# Shaping a nanobody against CutA1

The target is CutA1, a divalent ion tolerance protein from Alphaproteobacteria: MTEDAAMIVIYTTLPSEEDAQKLGSALVEEKLAACVNILPGMVSIYRWQGAVENGNEAVMLVKTRKSLKVQVMREISARHPYTVPAILVFEPSDVAASYLEWLCNQTATSR

The starting binder is a 123-residue nanobody: EVQLLESGGGEVQPGGSLRLSCAASGFTFSNYAMSWYRQAPGKQREWVSVINRAGGTNYAESVKGRFTISRDNAKNTLYLQMSSLRAEDTAVYYCVRSVPPFRLRKGEQPSYWGQGTLVTVKP

Structure prediction before any mutation:
């Protein structure tokens, strides 16, 4: 598989499902993502000011072509409701060929 | 607008008890961890206690076993029950809503503080 025909999954966490829907819809409408998957009901657990705290959040998985990585990360960061958002890129080791073809057809190819 | 209004301070003898209240408005109270801080005259602000959304709590070592933090989400109210009070507990007590950077929304303050309520433990 060439770099032009490769996909990535960008993981980010948001304060709510509504925030995720707003950002995810914009990315798909602008062809920056082929699709997004939103998983509500995520529980974050962390230490803050001497206590273990929790919060309810949402996970968003952004599926897009690898060649759009830098642009999509910039747009996610710029539009993200958090000041220091978690934004992580995962590269699948393999992708079903028909799914990759569909994904590439749904995303911007060049500027 | 986020508002936090403390009440319940006053004078008390050593070994006495007081209950502080904090009325919260302008945000969904049940979605936030809440804290008490205090500031004695001439000292820096000091963390006292936190209660998270699920009711989990933690305390500064200096107040463990004597202070109890609680919340009533239906009344949007945070409480601090103080017992076995000592002279070193004399301070202005503040109700605080704060979040870590990775939970902080753009355009919000990292912390919101009340006006404070004075607790004086007399000799």
């Amino acid at each position: 598989m060439t770099e032009d025909a490769a996909m990535i999954v960008i993981y980010t966490t948001l304060p709510s499902e509504e925030d995720a829907q707003k950002l995810g819809s914009a990315l798909v409408e602008e062809k920056l993502a082929a699709c997004v998957n939103i998983l509500p009901g995520m529980v974050s657990i962390y230490r803050w000011q001497g206590a273990v705290e929790n919060g309810n959040e949402a996970v968003m998985l952004v599926k897009t072509r690898k060649s759009l990585k830098v642009q999509v990360m910039r747009e996610i960061s710029a539009r993200h409701p958090y000041t220091v958002p978690a934004i992580l890129v995962f590269e699948p080791s393999d992708v079903a060929a028909s799914y990759l073809e569909w994904l590439c057809n749904q995303t911007a190819t060049s500027r | 607008e986020v508002q936090l209004l403390e009440s319940g301070g006053g004078e008390v003898q050593p070994g006495g008890s007081l209950r502080l209240s904090c009325a919260a408005s302008g945000f969904t109270f049940s979605n936030y961890a809440m804290s008490w801080y205090r500031q004695a005259p001439g000292k820096q602000r000091e963390w006292v206690s936190v209660i998270n959304r699920a009711g989990g709590t933690n305390y500064a070592e200096s107040v463990k076993g004597r202070f109890t933090i609680s919340r009533d989400n239906a009344k949007n109210t945070l409480y601090l029950q103080m017992s076995s009070l000592r002279a070193e507990d004399t301070a202005v007590y503040y109700c605080v809503r704060s979040v870590p950077p990775f939970r902080l929304r753009k355009g919000e303050q990292p912390s919101y503080w009340g006006q404070g309520t004075l607790v004086t433990v007399k000799p």

The site includes the target's strands and turn from Ser44 to Glu57, a helix end and loop from Ser77 to Val84, and Pro15 and Asp19. Numbering is sequential along each chain and follows no antibody scheme. All structures and binding effects here are computed, not measured.

Every mutation is in the binder, and each mutant is made from and compared with the working design, the best one so far.

## The CDR3 loop

Binder Val99 only grazes target Trp48. If V99Y were the only difference from the working design, would binding remain the same?

Result: Yes, it is predicted to stay about the same. Tyr99 also just grazes Trp48, so the larger ring seems to find no useful new surface. Val99 stays.

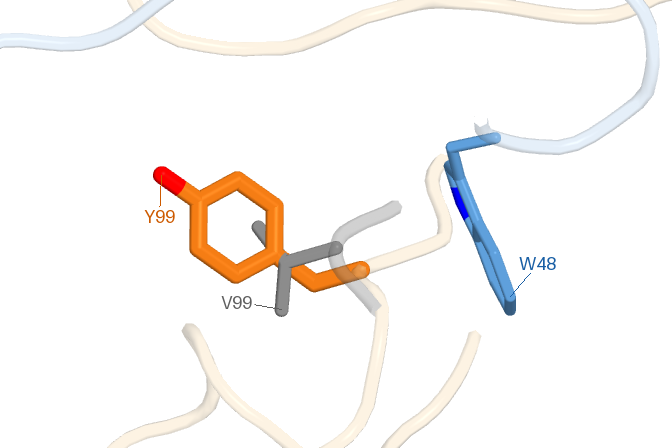
V99Y beside target Trp48, with the old side chain gray, the new one orange and target residues blue. Dashes in these pictures mark polar contacts in a single prediction; only those that persist from model to model count as bonds in the text.

Binder Phe102 rests against target Tyr46. Is the F102Y mutant a stronger or weaker binder than the working design?

Result: Neither, it is modelled as about on par and is not kept. Tyr102 rests on the same ring, and its hydroxyl appears to add nothing.

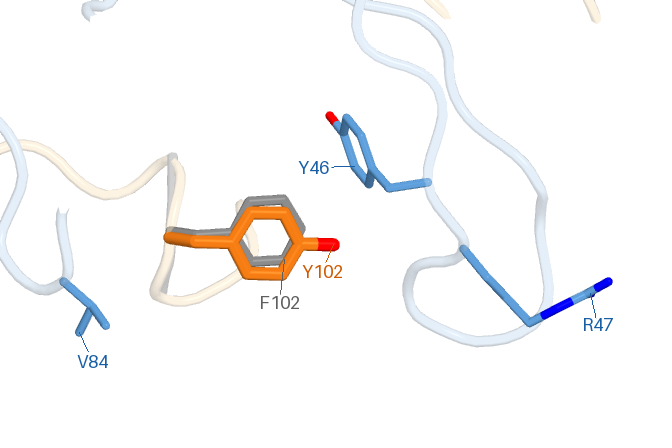
F102Y with target Tyr46, Arg47 and Val84.

Next to Phe102, binder Arg103 hydrogen-bonds to target Tyr46 and Tyr82 and lies against Tyr46 and Glu57. Good or bad for binding: F102P+R103N?

Result: Bad, by prediction, so both are dropped. Pro102 leaves target Tyr46 and merely brushes Tyr82 and Val84, while Asn103 keeps only a hydrogen bond to Tyr46. Binder Pro101 also loses its backbone bond to target Thr83. A third consecutive proline may distort the loop, though neither mutation is tested alone.

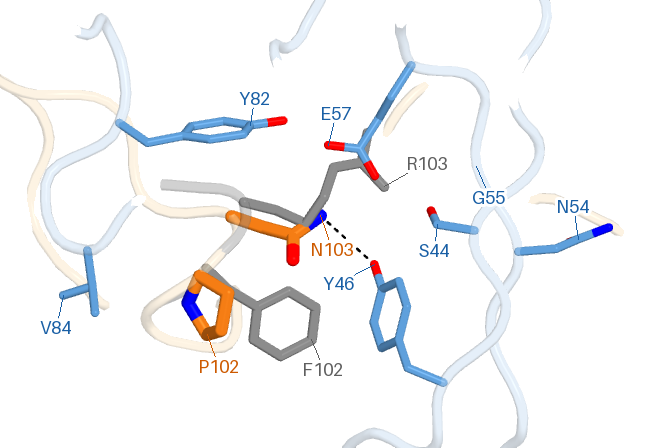
F102P+R103N with target residues including Tyr46, Glu57, Tyr82 and Val84.

Binder Pro100 sits against target Tyr46 and Trp48, and binder Leu104 holds target Thr83 through packing and backbone hydrogen bonds. How does P100E+L104F affect recognition of the target?

Result: Predicted recognition suffers greatly, and the pair is discarded. The mutant cannot be placed reliably on the target, so its contacts are unknown. Trading a rigid proline for a charge beside aromatic rings could be costly, as could crowding Thr83.

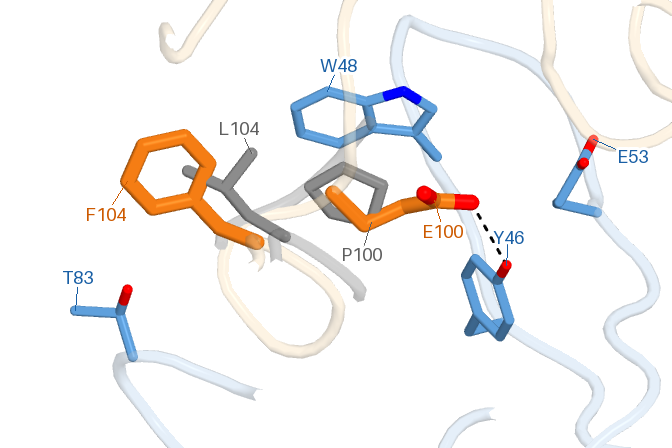
P100E+L104F with target Tyr46, Trp48, Glu53 and Thr83.

Binder Phe102 and Arg103 both lean on target Tyr46. Would F102I+R103T be a step backward?

Result: No, the prediction is more like standing still, and the working design is unchanged. Ile102 and Thr103 both lie against Tyr46. The arginine's hydrogen bonds are gone, which suggests that covering this ring matters more than bonding to it.

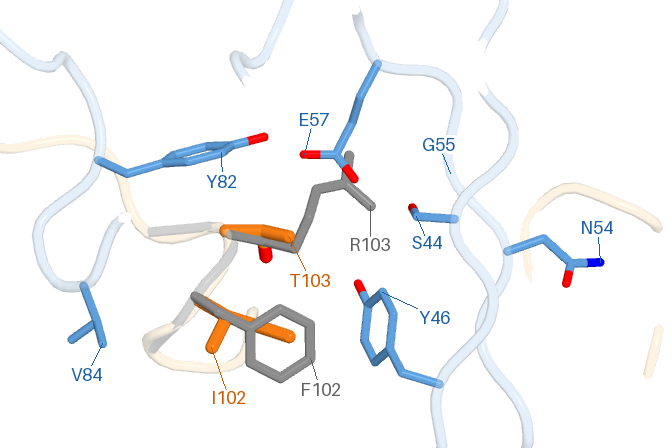
F102I+R103T with target residues including Tyr46, Glu57 and Tyr82.

Is R103V, which replaces the binder side chain bonded to target Tyr46 and Tyr82, bad news for binding?

Result: No, it is predicted to be neither good nor bad, and it is not adopted. Val103 simply nestles against Tyr82, so a long, charged side chain seems dispensable here.

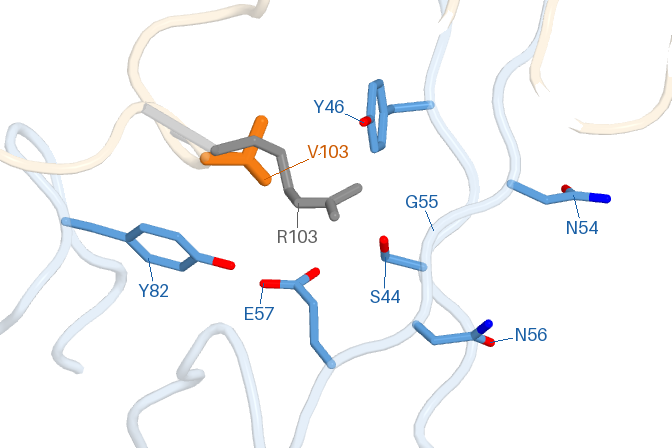
R103V with target residues including Ser44, Tyr46, Glu57 and Tyr82.

## CDR1 and the far side of CDR3

Binder Ala33 touches target Glu53, and binder Ser35 just reaches target Gln49. If A33F+S35T were the only difference, would binding remain the same?

Result: Yes, computed binding is about the same, and the pair is left behind. Phe33 spreads over target Trp48, Gln49 and Glu53, and Thr35 hydrogen-bonds to Gln49. These added contacts do not explain the flat outcome.

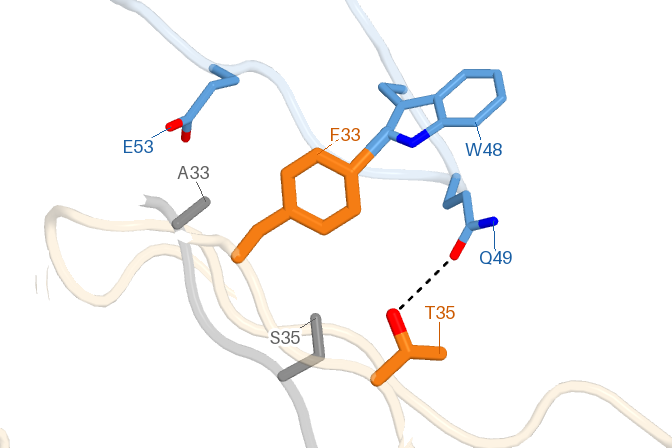
A33F+S35T with target Trp48, Gln49 and Glu53.

Binder Leu104 holds target Thr83, while binder Arg105 lies on target Pro15 and forms a salt bridge with Asp19. Is the L104I+R105G mutant a stronger or weaker binder?

Result: Weaker in the prediction, so it is set aside. No dependable bound structure emerges. Glycine cannot form the salt bridge and may loosen the loop, while isoleucine's branch near the backbone could disturb the bonds to Thr83.

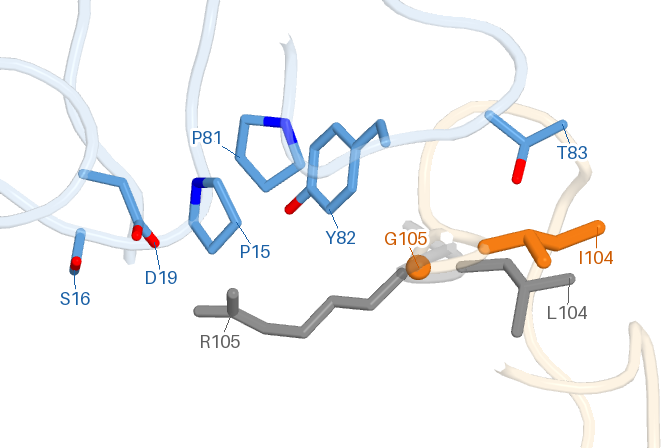
L104I+R105G with target residues including Pro15, Asp19 and Thr83.

Binder Phe102 meets target Tyr46. Binder Lys106 hydrogen-bonds to the backbone of target Ser77, Ala78 and His80, pairs backbone to backbone with Pro81, and lies along Tyr82 and Thr83. Good or bad for binding: F102W+K106V?

Result: Neither, as modelled, and the working design stands. Trp102 reaches both Tyr46 and Trp48 on the target. Val106 gives up the bonds at the helix end but retains the Pro81 bond and Thr83 contact. Either the lysine's bonds matter little or the tryptophan offsets their loss.

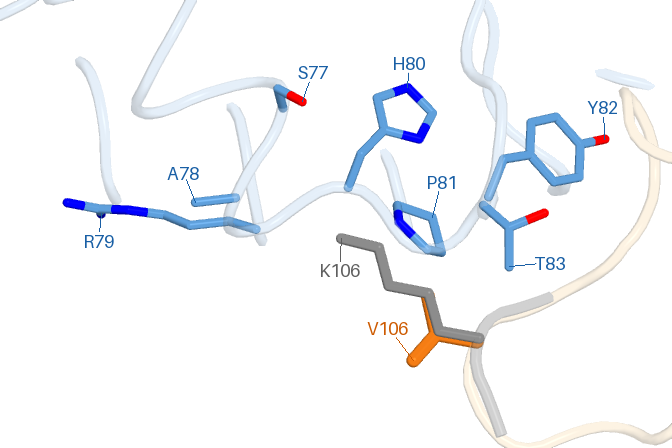
K106V with target residues Ser77 through Thr83.

## Around target Trp48, Gln49 and Glu53

Binder Ala54 has no lasting target contact. Binder Pro101 sits against target Trp48 and Val84, with a backbone hydrogen bond to Thr83. What does A54G+P101L do to recognition?

Result: Predicted recognition improves greatly, and this becomes the working design. Gly54 makes no lasting contact either, and Leu101 touches only Val84. The gains lie elsewhere: binder Trp47 and Val50 now close against target Gln49, with Trp47 hydrogen-bonding to it. Meanwhile binder Ser98 loses its bond to Gln49, and Pro100 its contact with target Tyr46. The nanobody may be settling differently around the target's turn, though this mutant alone cannot show which mutation is responsible.

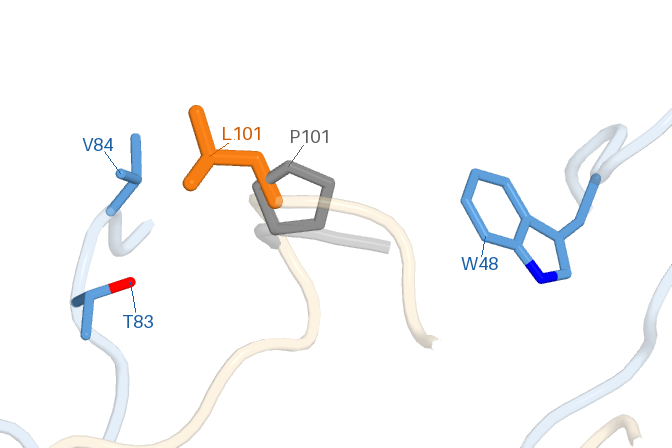
P101L with target Trp48, Thr83 and Val84.

Binder Ala33 now skims target Trp48 and Glu53, and binder Pro100 rests on Trp48. Would A33Y+P100I be a step backward?

Result: Yes, predicted binding worsens sharply, and the pair is rejected. Tyr33 presses on target Trp48 and Glu53, and Ile100 on Tyr46 and Trp48. However, binder Trp47 and Asn58 lose their hydrogen bonds to target Gln49, and binder Val50 no longer lies against it. The added bulk may lever the nanobody away from the turn.

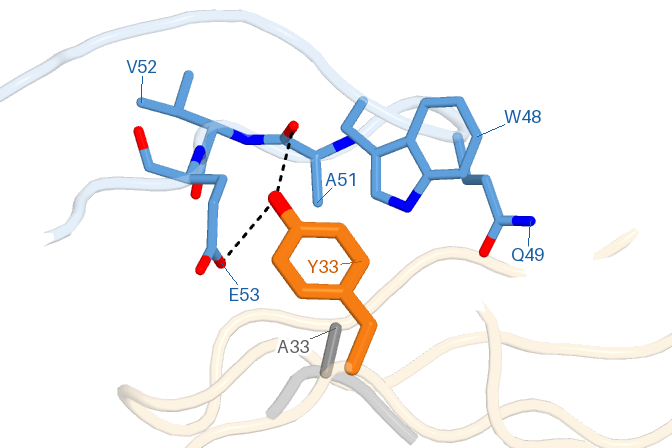
A33Y with target residues including Trp48, Gln49 and Glu53.

With binder Ala33 still only skimming target Trp48 and Glu53, is A33P bad news for binding?

Result: No, the prediction is good news, and A33P joins the working design. Pro33 fits against both residues. Nearby, binder Asn52 gains packing with target Val52, and binder Arg53 with target Asn54. The compact ring plausibly fills a small gap and steadies CDR1 without displacing its neighbours.

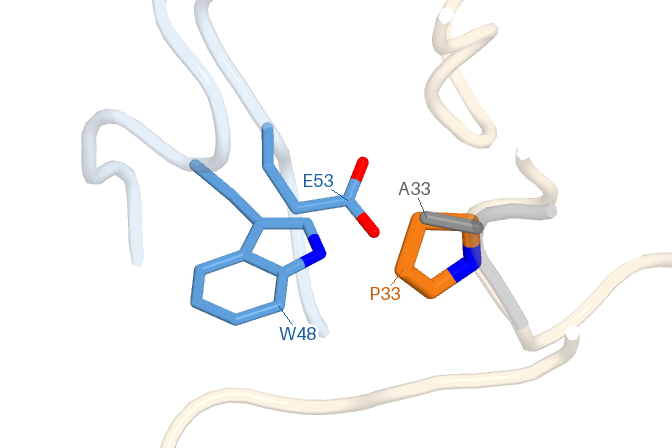
A33P with target Trp48 and Glu53.

Binder Asn52 hydrogen-bonds to the backbone of target Ala51 and Val52 and touches Val52 and Glu53. Binder Arg105 pairs with target Asp19 and lies on Pro15 and Tyr82. If N52Y+R105L were the only difference, would binding remain the same?

Result: No, it is expected to fall steeply, so neither is kept. Tyr52 bonds instead to the backbone of target Trp48 and touches Ala51 and Glu53. Leu105 meets target Pro81 and Tyr82, with no salt bridge. Binder Trp47 lets go of target Gln49, and binder Arg53 loses its backbone bond to target Glu53. The new contacts seem a poor exchange for well-placed polar ones.

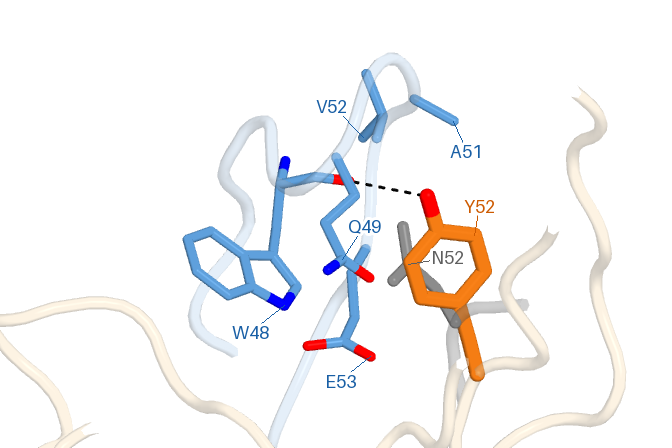
N52Y with target Trp48, Gln49, Ala51, Val52 and Glu53.

Binder Pro33 fits against target Trp48 and Glu53, while binder Asn58 bonds to the backbone of target Gln49 and touches Gly50. Is the P33K+N58I mutant stronger or weaker?

Result: Far weaker, as computed, and it is discarded. Lys33 keeps the packing and adds a salt bridge to Glu53 and a hydrogen bond to Gln49, but Ile58 only brushes target Ala51. Binder Ser35, Tyr37 and Trp47 all lose their hydrogen bonds to Gln49, which probably outweighs the lysine's gains.

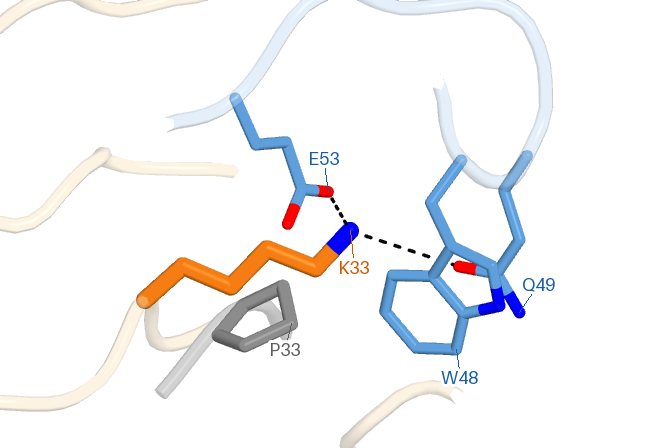
P33K with target Trp48, Gln49 and Glu53.

## Contacts across the three loops

Binder Ser98 uses its backbone to hydrogen-bond to target Trp48. Good or bad for binding: S98V?

Result: Neither, by prediction, so Ser98 stays. Val98 keeps the bond, as suits a backbone contact, and adds packing against Trp48 without evident benefit.

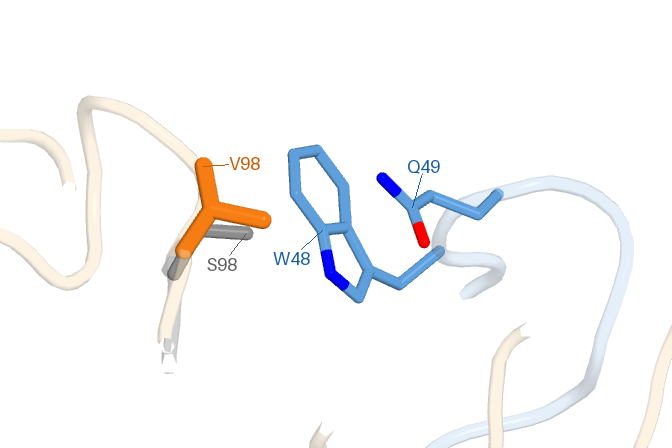
S98V with target Trp48 and Gln49.

Binder Tyr32 makes only glancing contact with target Glu53. How does Y32F affect recognition?

Result: Modelled recognition looks essentially the same, and Tyr32 remains. Phe32 has no persistent target contact, so the hydroxyl probably contributes little.

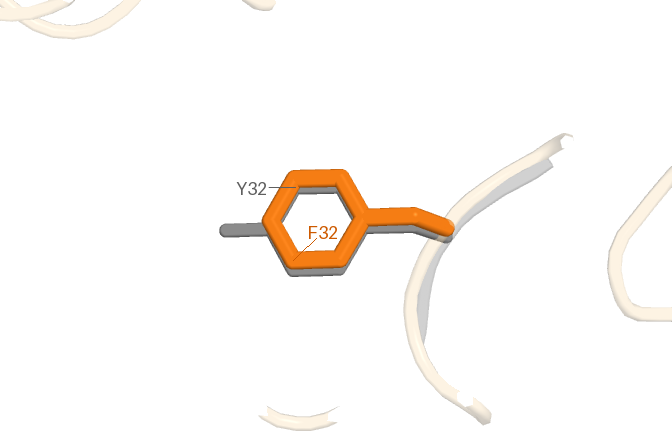
Y32F, with no target residue close enough to be drawn.

Binder Gly54 now lightly brushes target Glu53 and Asn54. Would G54A, restoring the starting residue, be a step backward?

Result: No, predicted binding stands still, and Gly54 is retained. Ala54 brushes the same residues, although binder Asn52 loses its packing with target Val52. This reversal suggests that P101L supplies most of the gain from A54G+P101L.

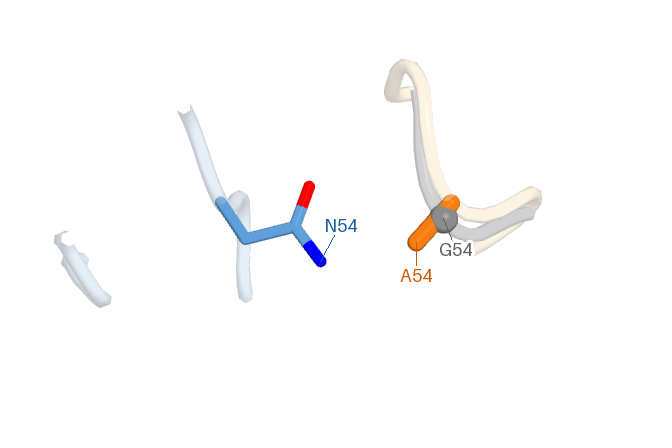
G54A beside target Asn54.

Binder Leu101 leans on target Val84. Is L101I bad news for binding?

Result: No, it is computed to be neither good nor bad, and Leu101 stays. Ile101 makes the same contact, so either branched hydrophobic side chain appears to suit this nonpolar partner.

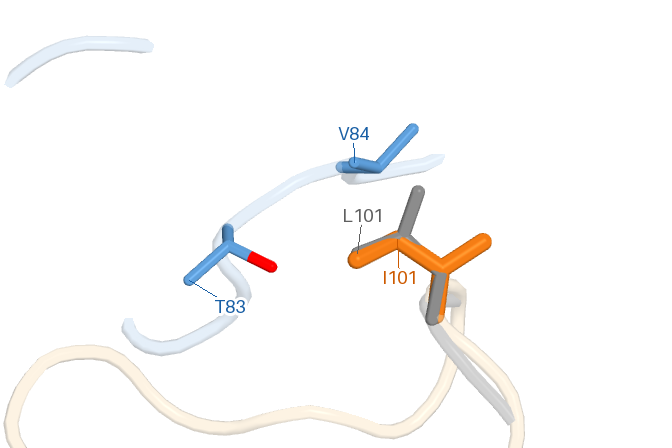
L101I with target Thr83 and Val84.

Binder Gly56 just reaches target Ala51 and Val52. If G56A were the only difference, would binding remain the same?

Result: Yes, it is predicted to be about the same, and the mutation is not kept. Ala56 touches both just as lightly, and binder Asn52 again loses its packing with target Val52. This edge of the interface seems to tolerate a methyl group without rewarding it.

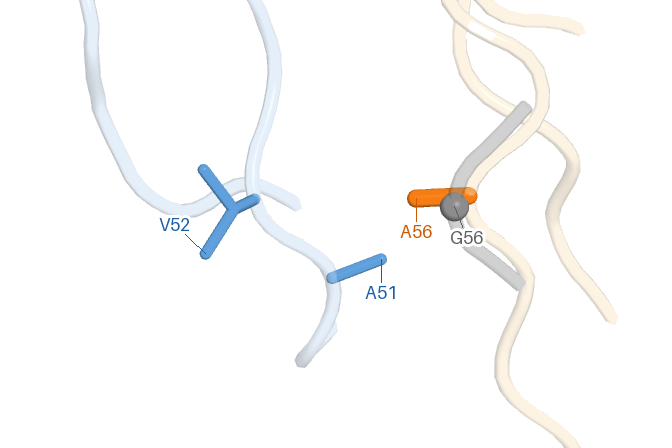
G56A with target Ala51 and Val52.

## The whole interface

The best design carries A33P+A54G+P101L. It is predicted to bind far better than the starting nanobody, and its interface is modelled with confidence.

Its sequence is: EVQLLESGGGEVQPGGSLRLSCAASGFTFSNYPMSWYRQAPGKQREWVSVINRGGGTNYAESVKGRFTISRDNAKNTLYLQMSSLRAEDTAVYYCVRSVPLFRLRKGEQPSYWGQGTLVTVKP

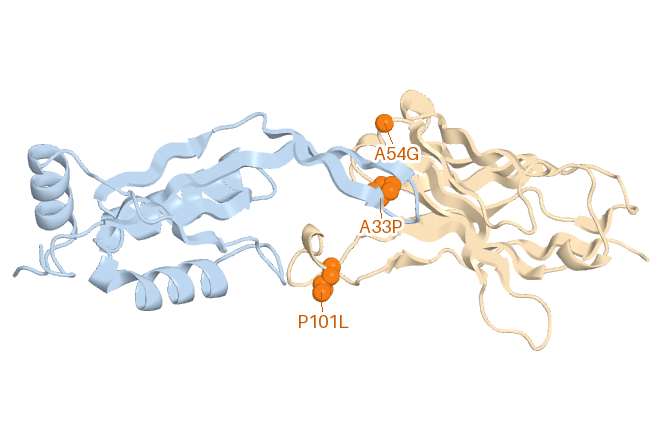
The final complex, with the target pale blue, the binder pale orange and the side chains that differ from the start as orange spheres.

The predictions favor a binder that surrounds target Gln49. Binder Ser35, Tyr37, Trp47 and Asn58 supply hydrogen bonds there, Val50 adds packing, and Asn52 bonds to the neighbouring target backbone. They also favor a compact proline at binder position 33, against target Trp48 and Glu53, and leucine or isoleucine at 101, against target Val84.

Elsewhere in CDR3, they favor keeping Pro100 on the target's aromatic rings, Leu104 on target Thr83 and Arg105 paired with target Asp19, though this evidence comes only from double mutants. Position 102 accepts several aromatic or hydrophobic side chains that cover target Tyr46. Binder positions 32, 54, 56, 98, 99 and 103 tolerate the single mutations tried.

The combinations to avoid are those that put proline at 102, replace Pro100 or Arg105, or trade Asn52 or Asn58 for a more hydrophobic residue. Above all, the predictions disfavor extra packing or a new salt bridge that comes at the expense of the hydrogen bonds around target Gln49.